A strand glutamate, paired with two binder arginines in the starting model, marked the site on the target, an archaeal DUF2283 domain-containing protein. The binder was a nanobody. All structures and effects on binding were computational predictions, not measurements.

Target sequence: MKVEYDKEADAAYIYLKYPILDGEAKRTIQLNDNIVLDFDKDKKLIGVEILDASSVLNRKALLEVQSS

Starting nanobody: DVQLVESGGGLVQPGGSLRLSCAASGFSFRSYTVGWFRQAPGKEREFIGAIRRISGIKFYAVSVKGRFTISRDNSKNTLYLQMNSLRPEDTAVYYCAAASTVDDAELGLADYWGQGTLVTVSS

Numbering ran sequentially along each chain, without an antibody scheme. The glutamate was target Glu49, and its partners were Arg52 and Arg53 in the binder's CDR2 loop. CDR1 lay against target Asp6 and Glu8, and CDR3 reached target Gln30. Each variant was built on, and compared with, the best design so far, called the parent sequence.

The first variant changed binder Arg30 to Lys and Ser31 to Val, and predicted binding worsened. In CDR1, Arg30 had formed salt bridges with target Asp6 and Glu8, while Ser31 had grazed target Ala9. The variant could not be placed reliably, so its contacts gave no way to assign the loss to either edit.

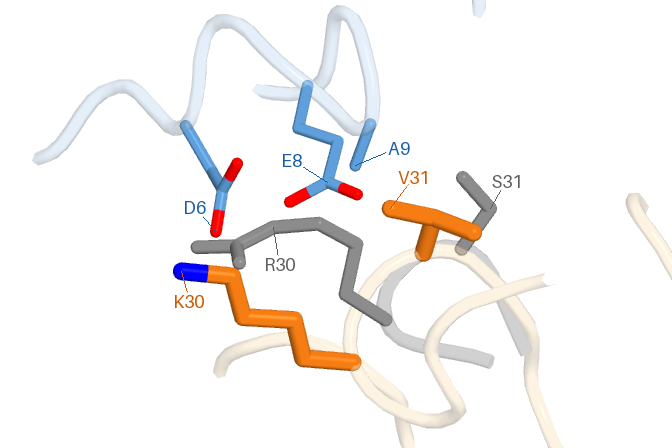
Arg30 to Lys and Ser31 to Val beside target Asp6, Glu8 and Ala9, with old side chains gray, new ones orange and target residues blue. In every panel, a dashed line is a polar contact in that particular model; the discussion ignores those that don't recur across predictions.

The prediction placed binder Ser55 to Ala with Thr101 to Asn about level with the parent sequence. In CDR2, Ala55 rested against target Tyr13 and Tyr15 as serine had, suggesting that the hydroxyl was dispensable. In CDR3, Asn101 kept the contact with target Gln30 and added a hydrogen bond to it, without evident net benefit. Neither edit was kept.

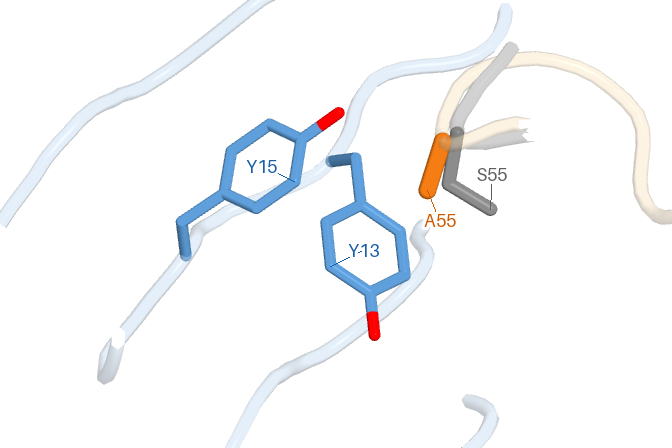
Ser55 to Ala beside target Tyr13 and Tyr15.

The computed consequence of binder Ser55 to Val with Thr101 to Ser was roughly preserved binding. Val55 met the same two tyrosines, while the smaller Ser101 only brushed target Gln30 and Leu51. Binder Ile57 moved from target Tyr13 to Ala25 and Asp38, and binder Arg53 and Phe59 lost some packing. Gains and losses may have cancelled, and the parent sequence stayed.

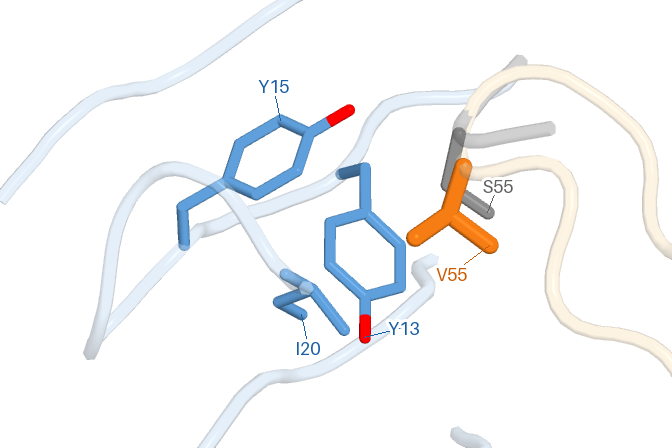
Ser55 to Val beside target Tyr13, Tyr15 and Ile20.

The binder bearing Phe29 to Leu and Arg52 to Glu was predicted to engage the target less tightly than the parent sequence did. Phe29 in CDR1 had made no lasting contact, but Arg52 had bridged target Asp38 and Glu49. No dependable pose emerged. Repulsion from placing an acid beside two acids was a plausible cause, although an effect of Leu29 on loop shape could not be excluded.

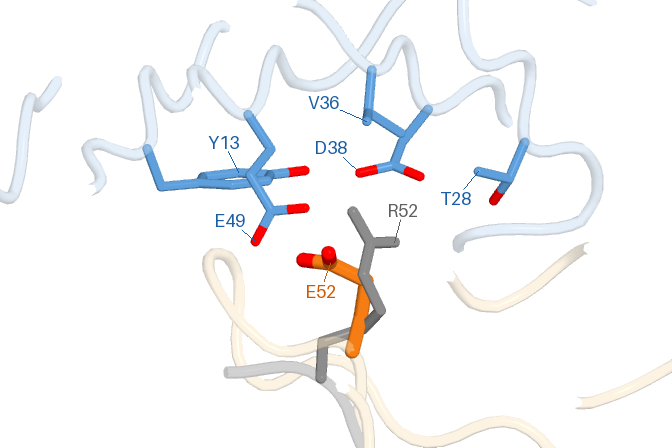
Arg52 to Glu, overlaid on the earlier design's pose, near target Thr28, Asp38 and Glu49.

With binder Ser100 to Arg and Thr101 to Phe, modelled binding improved. Ser100 in CDR3 had only skimmed target Leu51, whereas Arg100 formed a salt bridge with target Asp52. The Phe101 ring lay against target Asp33 as well as Gln30, and binder Arg30 gained contact with target Ala9. Either larger side chain could have helped by reaching more of the surface. Both edits were carried forward.

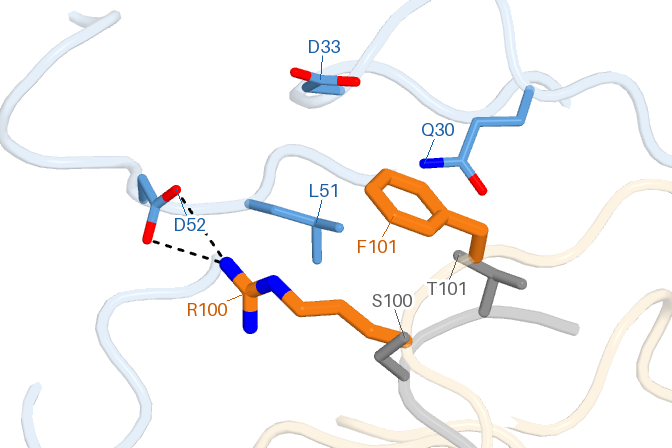
Ser100 to Arg and Thr101 to Phe beside target Gln30, Asp33, Leu51 and Asp52.

Modelling put binder Ile54 to His with Ile57 to Tyr below the parent sequence. In CDR2, Ile54 had sat against target Asp6, Ala11 and Tyr13, and Ile57 against target Ile20 and Ala25. Rigid, more polar rings may have fitted these largely nonpolar spots poorly, but the variant's placement was too uncertain to tell. Both edits were dropped.

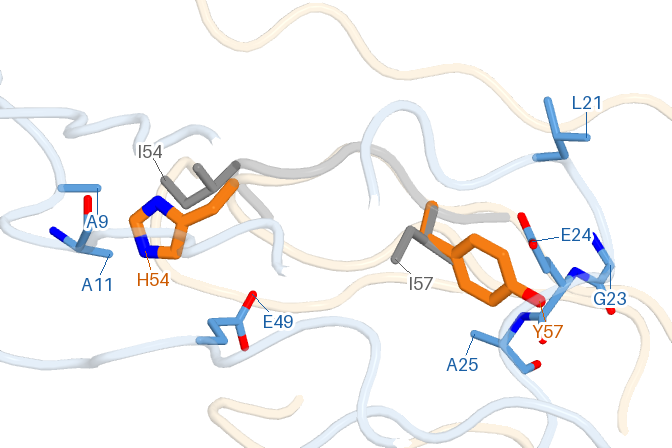
Ile54 to His and Ile57 to Tyr, overlaid on the earlier design's pose, near target Ala9, Ala11, Ala25 and Glu49.

Binder Arg53 to Lys with Arg100 to Phe resulted in greatly weakened predicted binding. Arg53 had lain against target Glu49 and Leu51 while forming a salt bridge with Glu49, and Arg100 had paired with target Asp52. Lysine kept the charge but lacked arginine's flat, multiply hydrogen-bonding tip, and phenylalanine removed a charge. With no trustworthy pose, this variant alone could not separate the two.

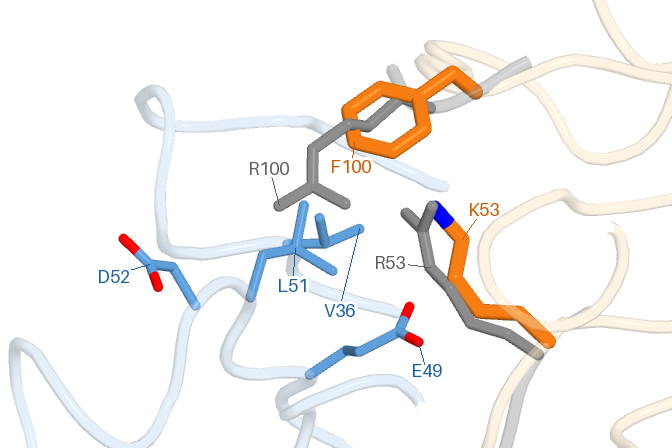
Arg53 to Lys and Arg100 to Phe beside target Val36, Glu49, Leu51 and Asp52.

The binder bearing only Arg100 to Phe was expected to hold the target more tightly than the parent sequence did. Phe100 gave up the salt bridge with target Asp52 and settled on target Leu51, which binder Phe101 now also touched. Covering that leucine seemed to be worth more than the ion pair. The edit was kept, and it pointed to Lys53 as the likely liability in the preceding variant.

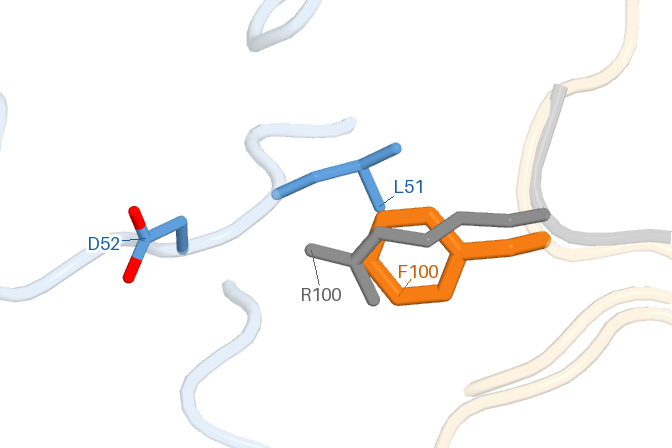
Arg100 to Phe beside target Leu51 and Asp52.

Next came binder Ile54 to Met with Ser55 to Ala, and predicted binding improved. Met54 retained isoleucine's contacts with target Asp6, Ala11 and Tyr13, added Glu4, Ala12 and Glu49, and made a backbone hydrogen bond to Glu49. Ala55 stayed on target Tyr13 and Tyr15, while binder Arg30 and Arg53 gained packing. The contacts suggested a better fit for the long, flexible methionine, though no variant isolated it. Both edits entered the parent sequence.

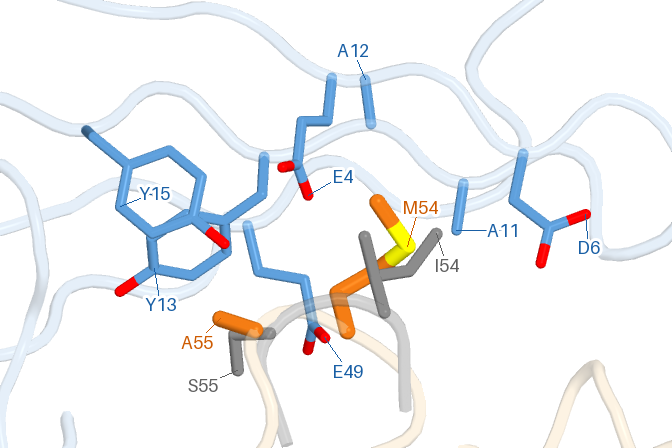
Ile54 to Met and Ser55 to Ala among target Glu4, Asp6, Ala11, Ala12, Tyr13, Tyr15 and Glu49.

The calculation ranked binder Ser28 to Tyr below the parent sequence. Ser28 in CDR1 had scarcely reached target Glu8, whereas tyrosine leaned on it and hydrogen-bonded to its backbone. These added contacts did not explain the decline, and the edit was dropped.

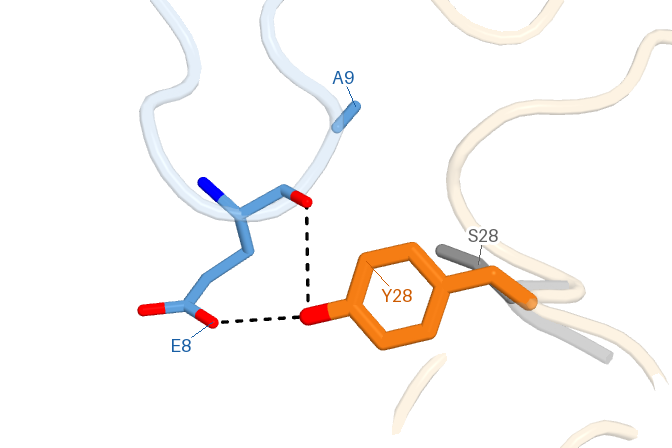
Ser28 to Tyr beside target Glu8 and Ala9.

The modelled consequence of binder Ser28 to Tyr with Val102 to His was weakened binding. Here Tyr28 had no persistent target contact. In CDR3, His102 kept the backbone hydrogen bond to target Gln30 and added contacts with target Thr28 and Val36, while binder Arg52 lost its hydrogen bond to Thr28. Histidine may have competed for that spot, but Tyr28 alone had already ranked lower.

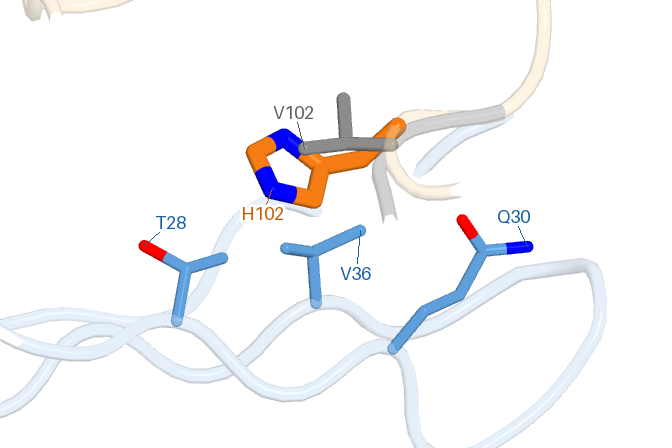
Val102 to His beside target Thr28, Gln30 and Val36.

The binder carrying Ser28 to Tyr and Phe100 to Arg was predicted to engage far less tightly than the parent sequence did. Tyr28 only grazed target Glu8, and Arg100 traded target Leu51 for the Asp52 salt bridge. Binder Ser31 lost a hydrogen bond to the backbone of target Ala9, and binder Arg53 and Phe101 came off target Ala11 and Asp33, respectively. The pair thus appeared to loosen all three loops.

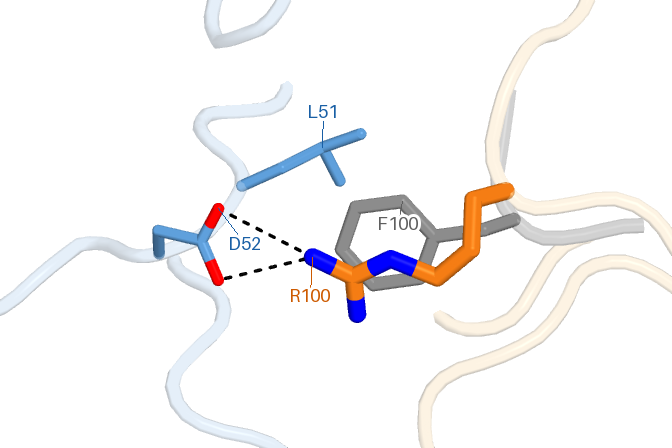
Phe100 to Arg beside target Leu51 and Asp52.

With binder Met54 to Ile and Ala55 to Met, computed binding worsened sharply. Ile54 kept target Asp6, Ala11 and Ala12 but lost Glu4, Tyr13 and Glu49, including the backbone hydrogen bond. Met55 extended past the two tyrosines to target Ile20, and binder Ile57 left target Tyr13. A methionine next door apparently could not replace the one at position 54, and its bulk may have added to the loss.

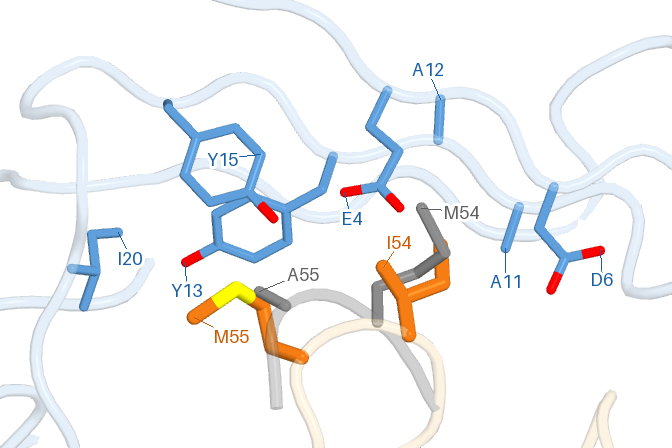
Met54 to Ile and Ala55 to Met among target Glu4, Asp6, Ala11, Tyr13, Tyr15 and Ile20.

The prediction put binder Arg52 to Gln with Phe100 to Arg far below the parent sequence. Arg52 had hydrogen-bonded to target Thr28 besides bridging Asp38 and Glu49, and Phe100 had covered target Leu51. The variant found no convincing placement. Neutral glutamine could form neither salt bridge, which probably compounded the loss of the ring.

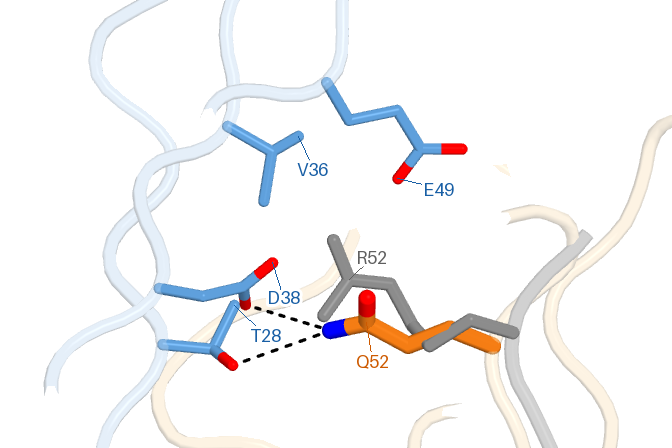
Arg52 to Gln near target Thr28, Val36, Asp38 and Glu49.

Binder Arg30 to Lys with Phe100 to Arg led to weaker predicted binding. Lys30 kept the salt bridges with target Asp6 and Glu8 but lost the packing against Asp6 and Ala9. Arg100 again exchanged target Leu51 for Asp52, and binder Ser31 lost its hydrogen bond. Lysine could evidently supply the charge pairing here, and any cost of its own remained unclear.

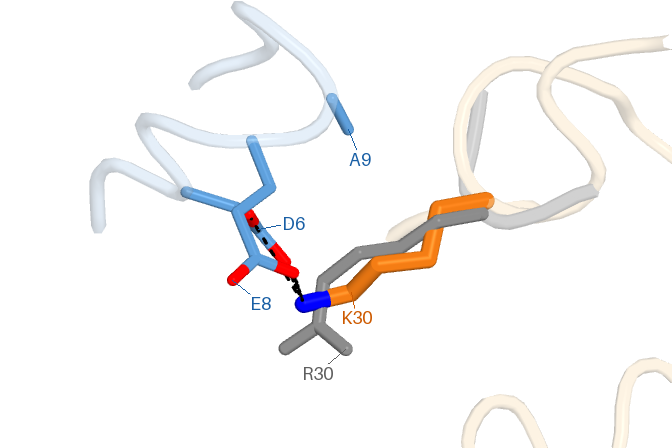
Arg30 to Lys beside target Asp6, Glu8 and Ala9.

The binder with Phe100 to Arg alone was modelled as engaging less tightly than the parent sequence did. The salt bridge to target Asp52 replaced the contact with Leu51, again suggesting that nonpolar packing mattered more here. Binder Ser31 lost its hydrogen bond and Arg30 its packing against target Asp6, so the preceding variant's decline did not need Lys30 to explain it.

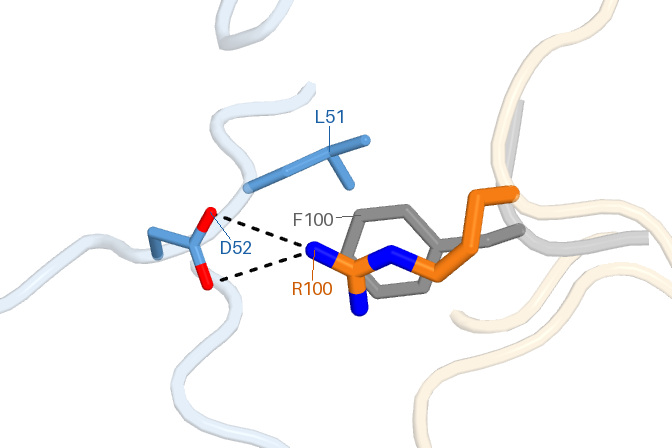
Phe100 to Arg near target Leu51 and Asp52.

When binder Arg52 was changed to Lys, predicted binding fell steeply. Lys52 still bridged target Asp38 and Glu49 but lost the hydrogen bond to target Thr28. The hydrogen bonds from binder Met54 to target Glu49 and from binder Ser31 to target Ala9 also disappeared. Charge alone seemed insufficient, perhaps because arginine's broad tip held several partners at once and so positioned the loop.

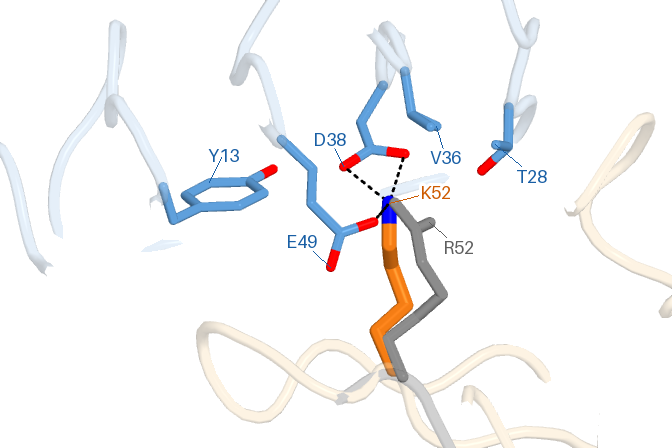
Arg52 to Lys among target Tyr13, Thr28, Val36, Asp38 and Glu49.

The best design overall carried Ile54 to Met, Ser55 to Ala, Ser100 to Phe and Thr101 to Phe. Its predicted binding was far better than that of the start, and its interface was modelled with moderate confidence.

Final nanobody: DVQLVESGGGLVQPGGSLRLSCAASGFSFRSYTVGWFRQAPGKEREFIGAIRRMAGIKFYAVSVKGRFTISRDNSKNTLYLQMNSLRPEDTAVYYCAAAFFVDDAELGLADYWGQGTLVTVSS

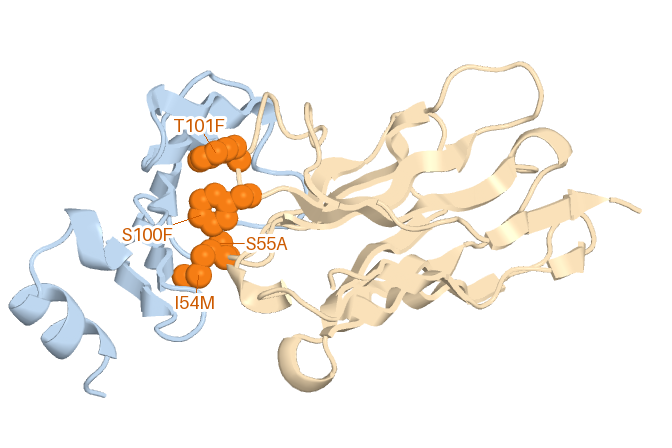
The final complex, with the target pale blue, the binder pale orange and side chains that differ from the start as orange spheres.

The predictions favored a binder that met the target's acids with arginines and covered the nonpolar patches beside them. Binder Arg52, against target Thr28, Asp38 and Glu49, was the clearest requirement, and Arg53 on target Glu49 and Leu51 was a likely second. Binder position 30 supplied a positive charge to target Asp6 and Glu8, with less evidence that it had to be arginine. For packing, the predictions preferred binder Met54 near target Ala11 and Tyr13, together with a small residue at 55. They also preferred binder Phe100 over target Leu51, accompanied by Phe101 on target Gln30 and Asp33, although Phe101 was never tested alone.

The predictions argued against replacing binder Arg52 or Arg53, even with lysine, against trading Phe100 for a salt bridge, and against tyrosine at 28. Polar rings at 54 and 57 were disfavored as a pair, as was isoleucine at 54 with methionine at 55.